Comparing antibody variants against a helix-turn-helix protein

The target was a helix-turn-helix domain-containing protein from Actinomycetes: MEDYTDDKWITRQELADRYGVPVKTPAEWASKGTGPRYAKFGRHVRYRLSDVIDWERKQFAHDKRDTA

The starting design was an antibody Fv: VH: QVQLQESGPGLVKPSQTLSLTCSFSGFSLSDESNAVGWIRQPSGKGLEWLAHINSEDYKNYNPSLKSRLTISKDTSKNQVSLKITSVTAADTAVYFCAHDHFPVNPFDYWGQGTLVTVSS VL: DIQMTQSTSSLSASVGDRVTITCRASQSIWKDLNWYQQKPGKAVKLLIYYASDLESGVPSRFSGSGSGTDYTLTISSLQQEDFATYFCQQGYTTSRTFGQGTKLEIK

The two are predicted to dock like this:
């Protein structure tokens, strides 16, 4: 029986750890509206890993088209 | 037309420091979407990630080797350097540098590699 | 660390064959899995990222699939130029780990 139903939720610190950057980096993205989607639970931010990966794909595809 | 080229000493004696340089073109570390990593391959064996450095000078190291590794960059020269201290025969390998696309994390462009032999 | 296992160290196949190479992670990596091709004397080439996304310029005969801990690379109709060693690599954590490689011999 396959169980592919649940996505993983991660914290802003876990997102920063994924990229090897300080937590201020994804915090600045969120402030500018340029990073992955997130949800707020009170003062805490959570990211759905599938949304993180979708955002990463868009960044990669955009950079490939960003040639003169 | 991203290109990377490794350079190194070829031969290093045990207990010495191995220094490697990656020279690249077609991208800049002034652009936050870019990072450079180092990977090595002992003869007839698999690939082992060593370290990477991004445009913000954030550095990440393979935990099993961290105490012996130092990565640095010179953005104006389009160069990244790796030092490995206290080398032994186990450090004999082909060393590659590769482009690491931030925030997407595959190594999409690689150099051809440079062989480093650790021998008396 | 997440260990990546390629249980087959070498495969022999003929031109035109369908070839499947497998890779297993020691824990779930949520499809954050890359495939690379290495030929002697040439730079390593990225083929597949995020388990199934084909890198630009890679022939469509290459495809990837999998989820959780189990992933595969498939070459649908093997060509002479596909003789190489293939590596999987997890991108889920910063400490990127590679499989040991599978050498594909054309015969």
């Amino acid at each position: 029986m396959e169980d592919y139903t649940d996505d993983k939720w991660i914290t802003r610190q876990e997102l920063a750890d994924r990229y090897g950057v300080p937590v201020k980096t994804p915090a600045e993205w969120a402030s500018k509206g340029t990073g992955p989607r997130y949800a707020k639970f009170g003062r805490h931010v959570r990211y759905r890993l599938s949304d993180v990966i979708d955002w990463e794909r868009k960044q990669f595809a955009h950079d490939k088209r960003d040639t003169a | 037309q991203v290109q990377l080229q490794e350079s190194g000493p070829g031969l290093v004696k045990p207990s010495q420091t191995l220094s490697l340089t990656c020279s690249f073109s077609g991208f800049s570390l002034s652009d936050e979407s870019n990072a450079v990593g180092w990977i090595r391959q002992p003869s007839g064996k698999g690939l082992e990630w060593l370290a990477h450095i991004n445009s913000e000078d954030y550095k990440n190291y393979n935990p099993s080797l961290k105490s012996r590794l130092t990565i640095s960059k010179d953005t104006s020269k389009n160069q990244v350097s790796l030092k490995i201290t206290s080398v032994t025969a186990a450090d004999t390998a082909v060393y590659f540098c590769a482009h690491d696309h931030f925030p997407v994390n595959p190594f999409d462009y690689w150099g051809q590699g440079t062989l480093v032999t650790v021998s008396s | 660390d997440i260990q990546m296992t390629q249980s087959t160290s070498s495969l022999s196949a003929s031109v035109g064959d369908r070839v499947t190479i497998t890779c297993r992670a020691s824990q779930s990596i949520w499809k954050d899995l890359n495939w690379y091709q290495q030929k002697p004397g040439k730079a390593v080439k990225l083929l597949i990222y995020y388990a199934s996304d084909l890198e630009s310029g890679v022939p469509s005969r290459f495809s990837g699939s999998g989820s959780g801990t189990d992933y595969t690379l498939t070459i649908s109709s093997l060509q002479q130029e596909d003789f190489a060693t293939y590596f999987c690599q997890q991108g889920y954590t910063t400490s990127r780990t590679f499989g040991q490689g599978t050498k594909l011999e054309i015969k």

H: and L: mark the heavy and light chains, and unprefixed residues belong to the target. Numbering is sequential along each chain. All structures, and all judgments of a mutation's effect on binding, were computed rather than measured.

The site was largely helical. CDR-H3 lay against Y19, V21, W29, W55 and F60, while CDR-H2 met the loop from G20 to P22. Acidic light-chain residues formed salt bridges with R18, R57 and K64. Each step built on the best design so far and was compared with it.

1. The first step changed Y to S at position H:58, in CDR-H2, and predicted binding stayed about the same. Tyrosine had rested on V21 and P22, whereas serine only grazed that loop, and L:W30 lost contact with D7. The ring apparently contributed little. The starting design was retained.

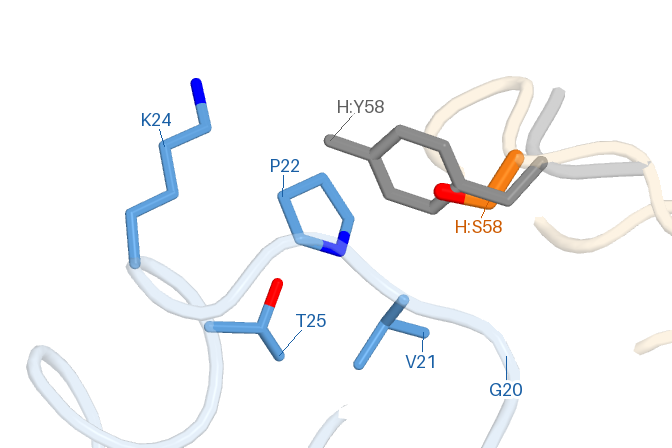
Y to S at H:58, with the old side chain gray, the new one orange and target residues, including V21 and P22, blue. Throughout, dashed lines are the polar contacts of just the one model drawn; the text counts only contacts that most of the models share.

2. This step combined S to K at position H:33, D to V at H:108 and Y to V at L:50. The variant was predicted to bind worse. Originally, H:S33 in CDR-H1 had brushed D63, H:D108 in CDR-H3 had touched F60, and L:Y50 in CDR-L2 had lain against I53 and R57 while hydrogen-bonding to E56. The new complex could not be modelled reliably, and no single mutation could be blamed.

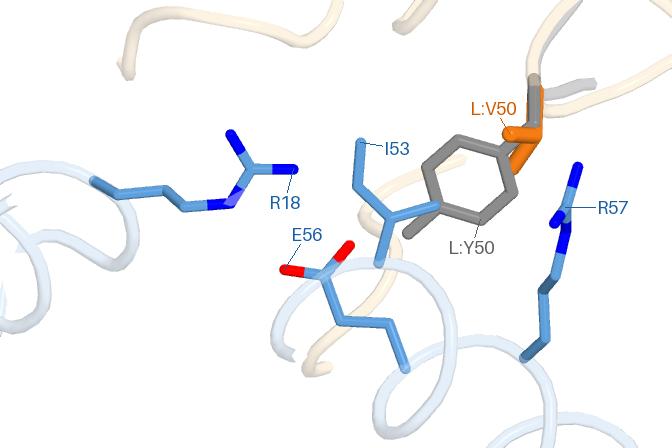
Y to V at L:50, with target residues I53, E56 and R57.

3. Changing only Y to P at position L:50 also gave a design expected to be a weaker binder. Its placement on the target was uncertain, but proline could supply neither tyrosine's broad ring nor its hydroxyl for E56, and it may have distorted CDR-L2.

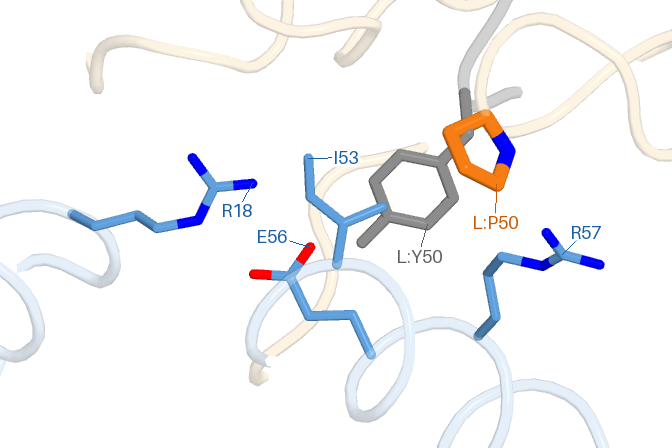
Y to P at L:50, with target residues I53, E56 and R57.

4. With V to Y at position H:104, in CDR-H3, the antibody was predicted to bind more weakly. Valine had fitted against E56 and F60. No dependable structure emerged for tyrosine, so crowding by the larger ring remained only a plausible explanation.

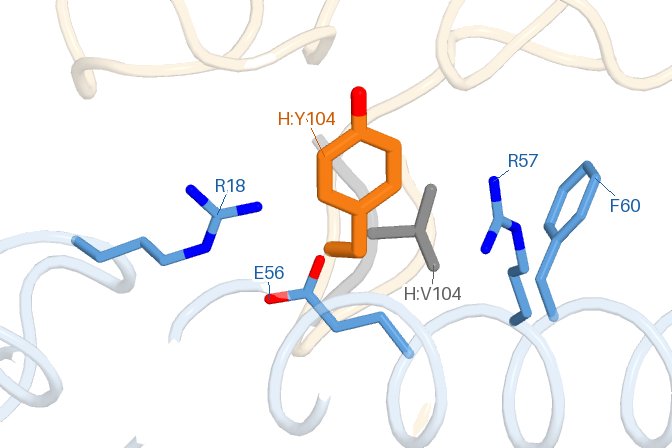
V to Y at H:104, with target residues E56 and F60.

5. Mutating S to L at position H:33 made little difference to predicted binding. Serine had scarcely reached D63, and leucine found no lasting partner, so its added hydrophobic surface probably went unused. H:Y109 also lost its hydrogen bond to K64. The mutation was not kept.

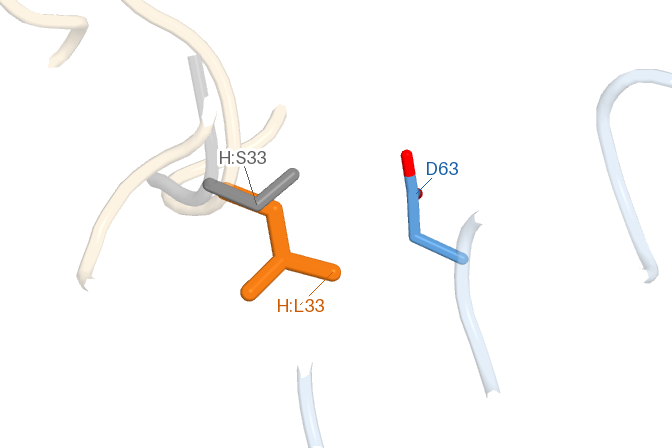
S to L at H:33, with target residue D63.

6. Next came D to A at position H:108, which was predicted to bind about equally well. Alanine touched F60 as aspartate had, suggesting that this contact did not need a carboxylate. The starting design remained the best so far.

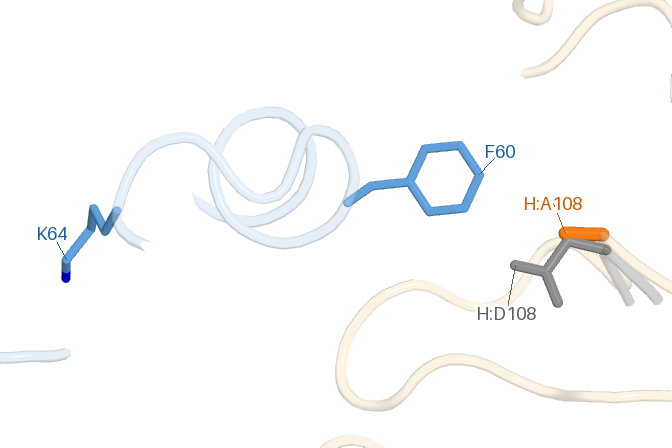
D to A at H:108, with target residues F60 and K64.

7. After P to I at position H:106, in CDR-H3, the modelled interface improved greatly. Proline had made no consistent contact, whereas isoleucine settled against F60. Covering that aromatic ring with a hydrophobic side chain probably outweighed the loss of hydrogen bonds from L:T94 to the D17 and R18 backbone. The mutation was carried forward.

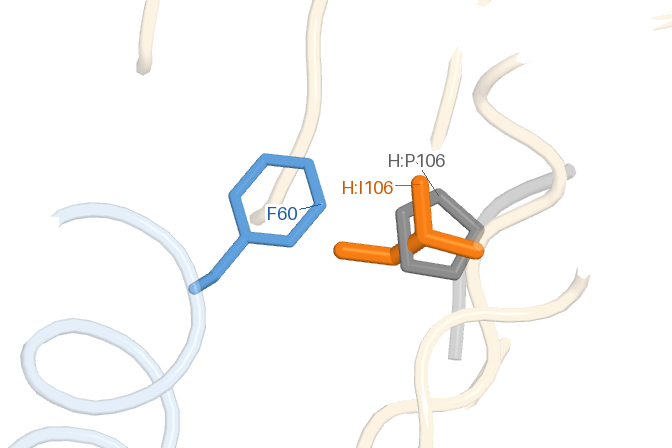
P to I at H:106, with target residue F60.

8. The same position was then changed again, I to R at H:106, and the design was predicted to bind far worse. Arginine still reached F60, but its charge probably suited that nonpolar surface poorly. Contacts also disappeared between H:H101 and D63, H:D108 and F60, and H:Y109 and K64. Isoleucine stayed.

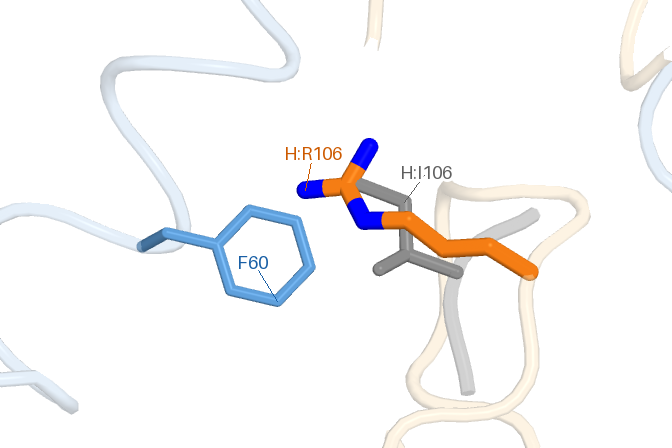
I to R at H:106, with target residue F60.

9. The variant with Y to D at position H:58 was predicted to bind more tightly and became the best design so far. Aspartate kept the contact with V21 but gave up P22, which did not explain the gain. Since serine had been neutral here, the negative charge may have mattered, although no salt bridge appeared.

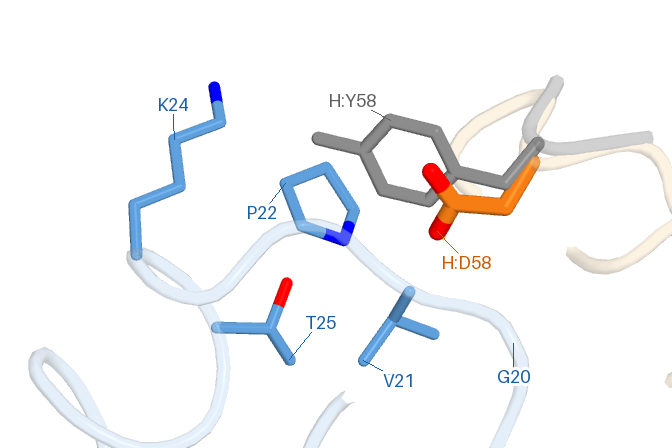
Y to D at H:58, with target residues V21, P22 and K24.

10. This step joined P to L at position H:103, I to K at H:106 and T to E at L:93. The modelled interface deteriorated sharply. In CDR-H3, leucine kept proline's contact with W55 but exchanged Y19 and Q59 for W29, and neighbouring H:F102 also lost Y19. Lysine still met F60, while glutamate in CDR-L3, like threonine, hardly reached R18. The charge at H:106 recalled step 8, but its share of the loss could not be separated.

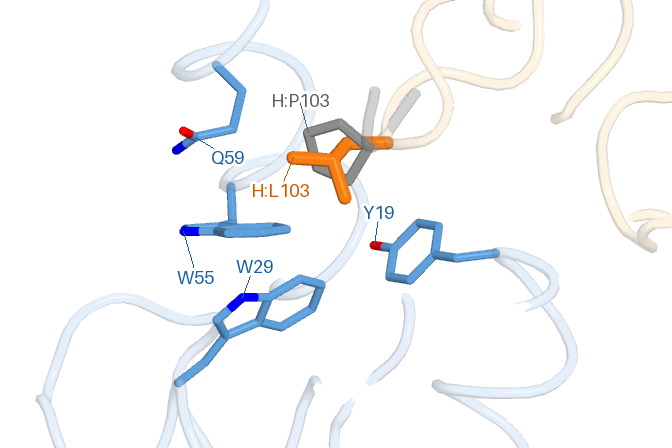
P to L at H:103, with target residues Y19, W29, W55 and Q59.

11. Reversing a charge in CDR-H2, E to K at position H:56, left predicted binding essentially unchanged. Glutamate had lacked a steady partner, whereas lysine formed a salt bridge with E28, and H:P103 gained contact with W29. The cost of stripping water from the charges may have cancelled their attraction. The mutation was set aside.

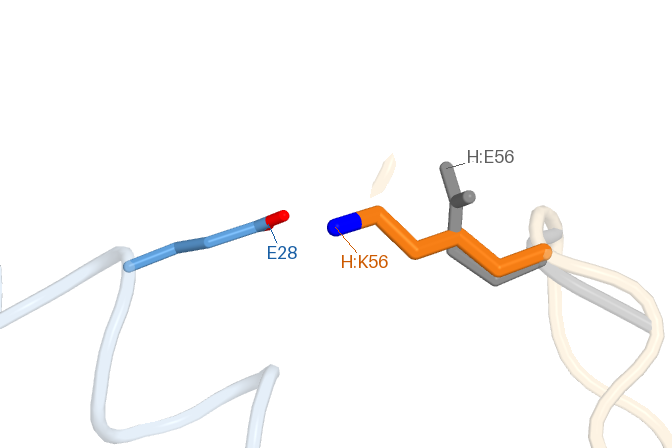
E to K at H:56, with target residue E28.

12. Changing P to F at position H:103 produced what was expected to be a weaker binder. Proline had nestled against Y19, W55 and Q59, but phenylalanine retained only Y19. New packing of L:T94 against R18 and Y19 apparently did not compensate, and proline stayed.

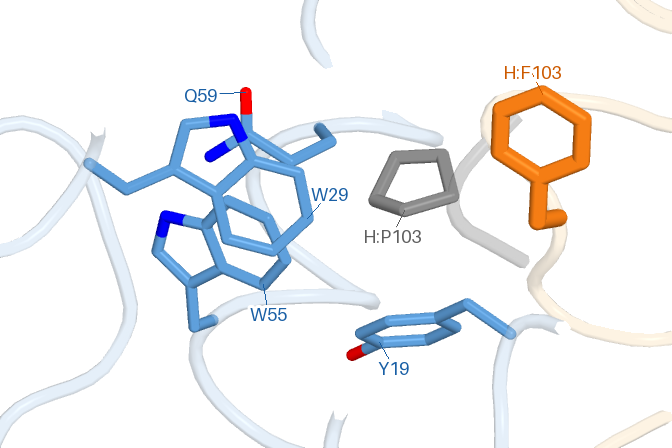
P to F at H:103, with target residues Y19, W55 and Q59.

13. This step combined N to R at position H:105, I to F at H:106 and T to S at L:94. The design was predicted to bind better, and all three mutations were kept. In CDR-H3, asparagine had hydrogen-bonded to the R18 backbone. Arginine instead lay along R18 and Y19 and formed a salt bridge with E56, despite the nearby positive charge of R18. Phenylalanine maintained the F60 contact, and serine in CDR-L3 preserved a backbone hydrogen bond with R18. Elsewhere, H:H101 moved its hydrogen bond from D63 to T67 and met K64, H:S33 settled against D63, and H:D108 left F60. No mutation could be credited alone.

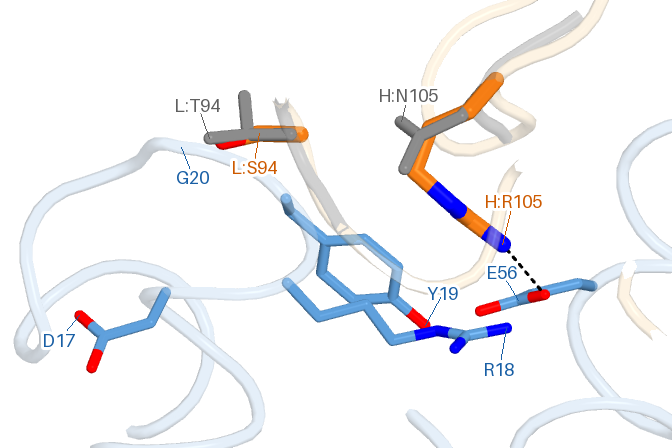
T to S at L:94 and N to R at H:105, with target residues R18, Y19 and E56.

14. With D to Y at position L:32, in CDR-L1, the antibody was predicted to bind much more weakly. Aspartate had formed a salt bridge with R18, though it sat near the acidic E56. Tyrosine hydrogen-bonded to both and also touched L49 and I53, but these contacts seemingly could not replace the charge pair. H:S33 and H:H101 also lost the contacts gained in step 13. Aspartate was retained.

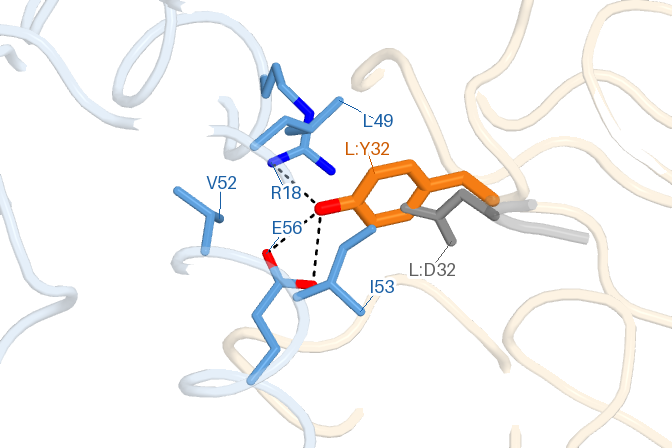
D to Y at L:32, with target residues R18, L49, I53 and E56.

15. P to F at position H:103 was tried again, now in the step 13 design, and the modelled interface deteriorated. This time phenylalanine kept proline's partners, Y19 and W55, and added W29. However, H:H101 left K64 and T67 and hydrogen-bonded to D63 again. Proline's compact, rigid ring may have helped to shape the loop.

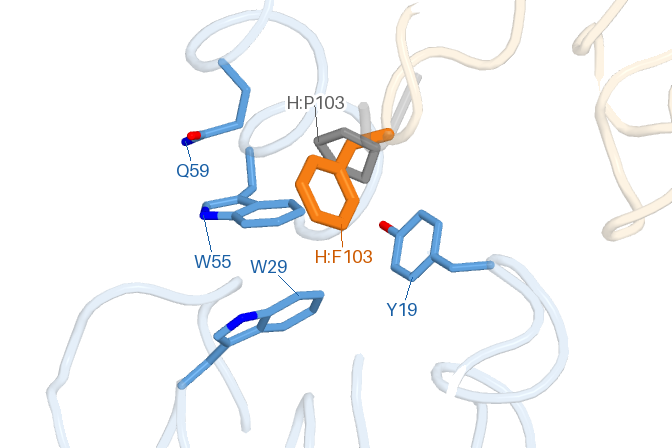
P to F at H:103, with target residues Y19, W29 and W55.

16. The design carrying Y to E at position L:92, in CDR-L3, was predicted to bind worse. Tyrosine had leaned on L49 and hydrogen-bonded to R18 through its own backbone. Glutamate traded these for salt bridges with K8 and R18, while H:H101 again lost K64 and T67. The charge pairs were probably worth less than the contacts given up.

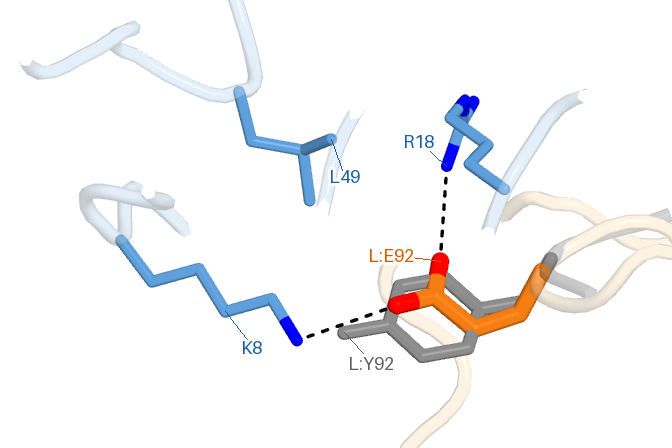
Y to E at L:92, with target residues K8, R18 and L49.

The best design overall came from step 13 and was predicted to bind far better than the start. It carried H:D58, H:R105, H:F106 and L:S94: VH: QVQLQESGPGLVKPSQTLSLTCSFSGFSLSDESNAVGWIRQPSGKGLEWLAHINSEDDKNYNPSLKSRLTISKDTSKNQVSLKITSVTAADTAVYFCAHDHFPVRFFDYWGQGTLVTVSS VL: DIQMTQSTSSLSASVGDRVTITCRASQSIWKDLNWYQQKPGKAVKLLIYYASDLESGVPSRFSGSGSGTDYTLTISSLQQEDFATYFCQQGYTSSRTFGQGTKLEIK

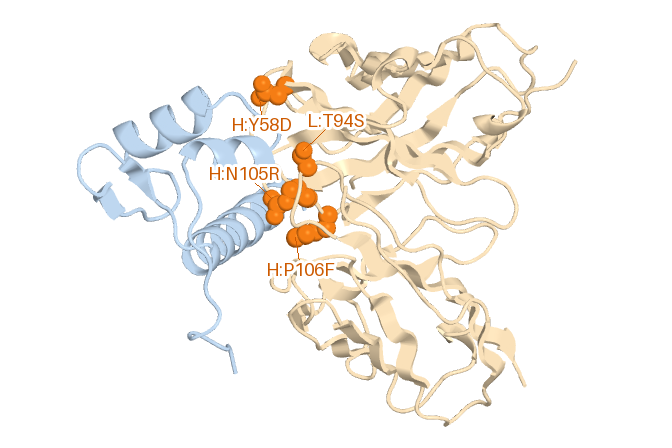
The final complex, with the target pale blue, the binder pale orange and side chains that differ from the start as orange spheres.

The predictions favored an interface centred on CDR-H3, with H:F102 against Y19, V21 and W29. The clearest preference was for a sizeable hydrophobic side chain at H:106 to cover F60, alongside compact residues such as H:P103 and H:V104. Aspartate was favored at H:58, while the H:R105 bridge to E56 was supported only as part of a combination. On the light chain, the models preferred aspartate at L:32 opposite R18, tyrosine at L:50 against I53 and R57, and tyrosine at L:92 against L49. They argued against positive charge at H:106, aromatic bulk at H:103 or H:104, and assuming that extra contacts or salt bridges alone would tighten predicted binding.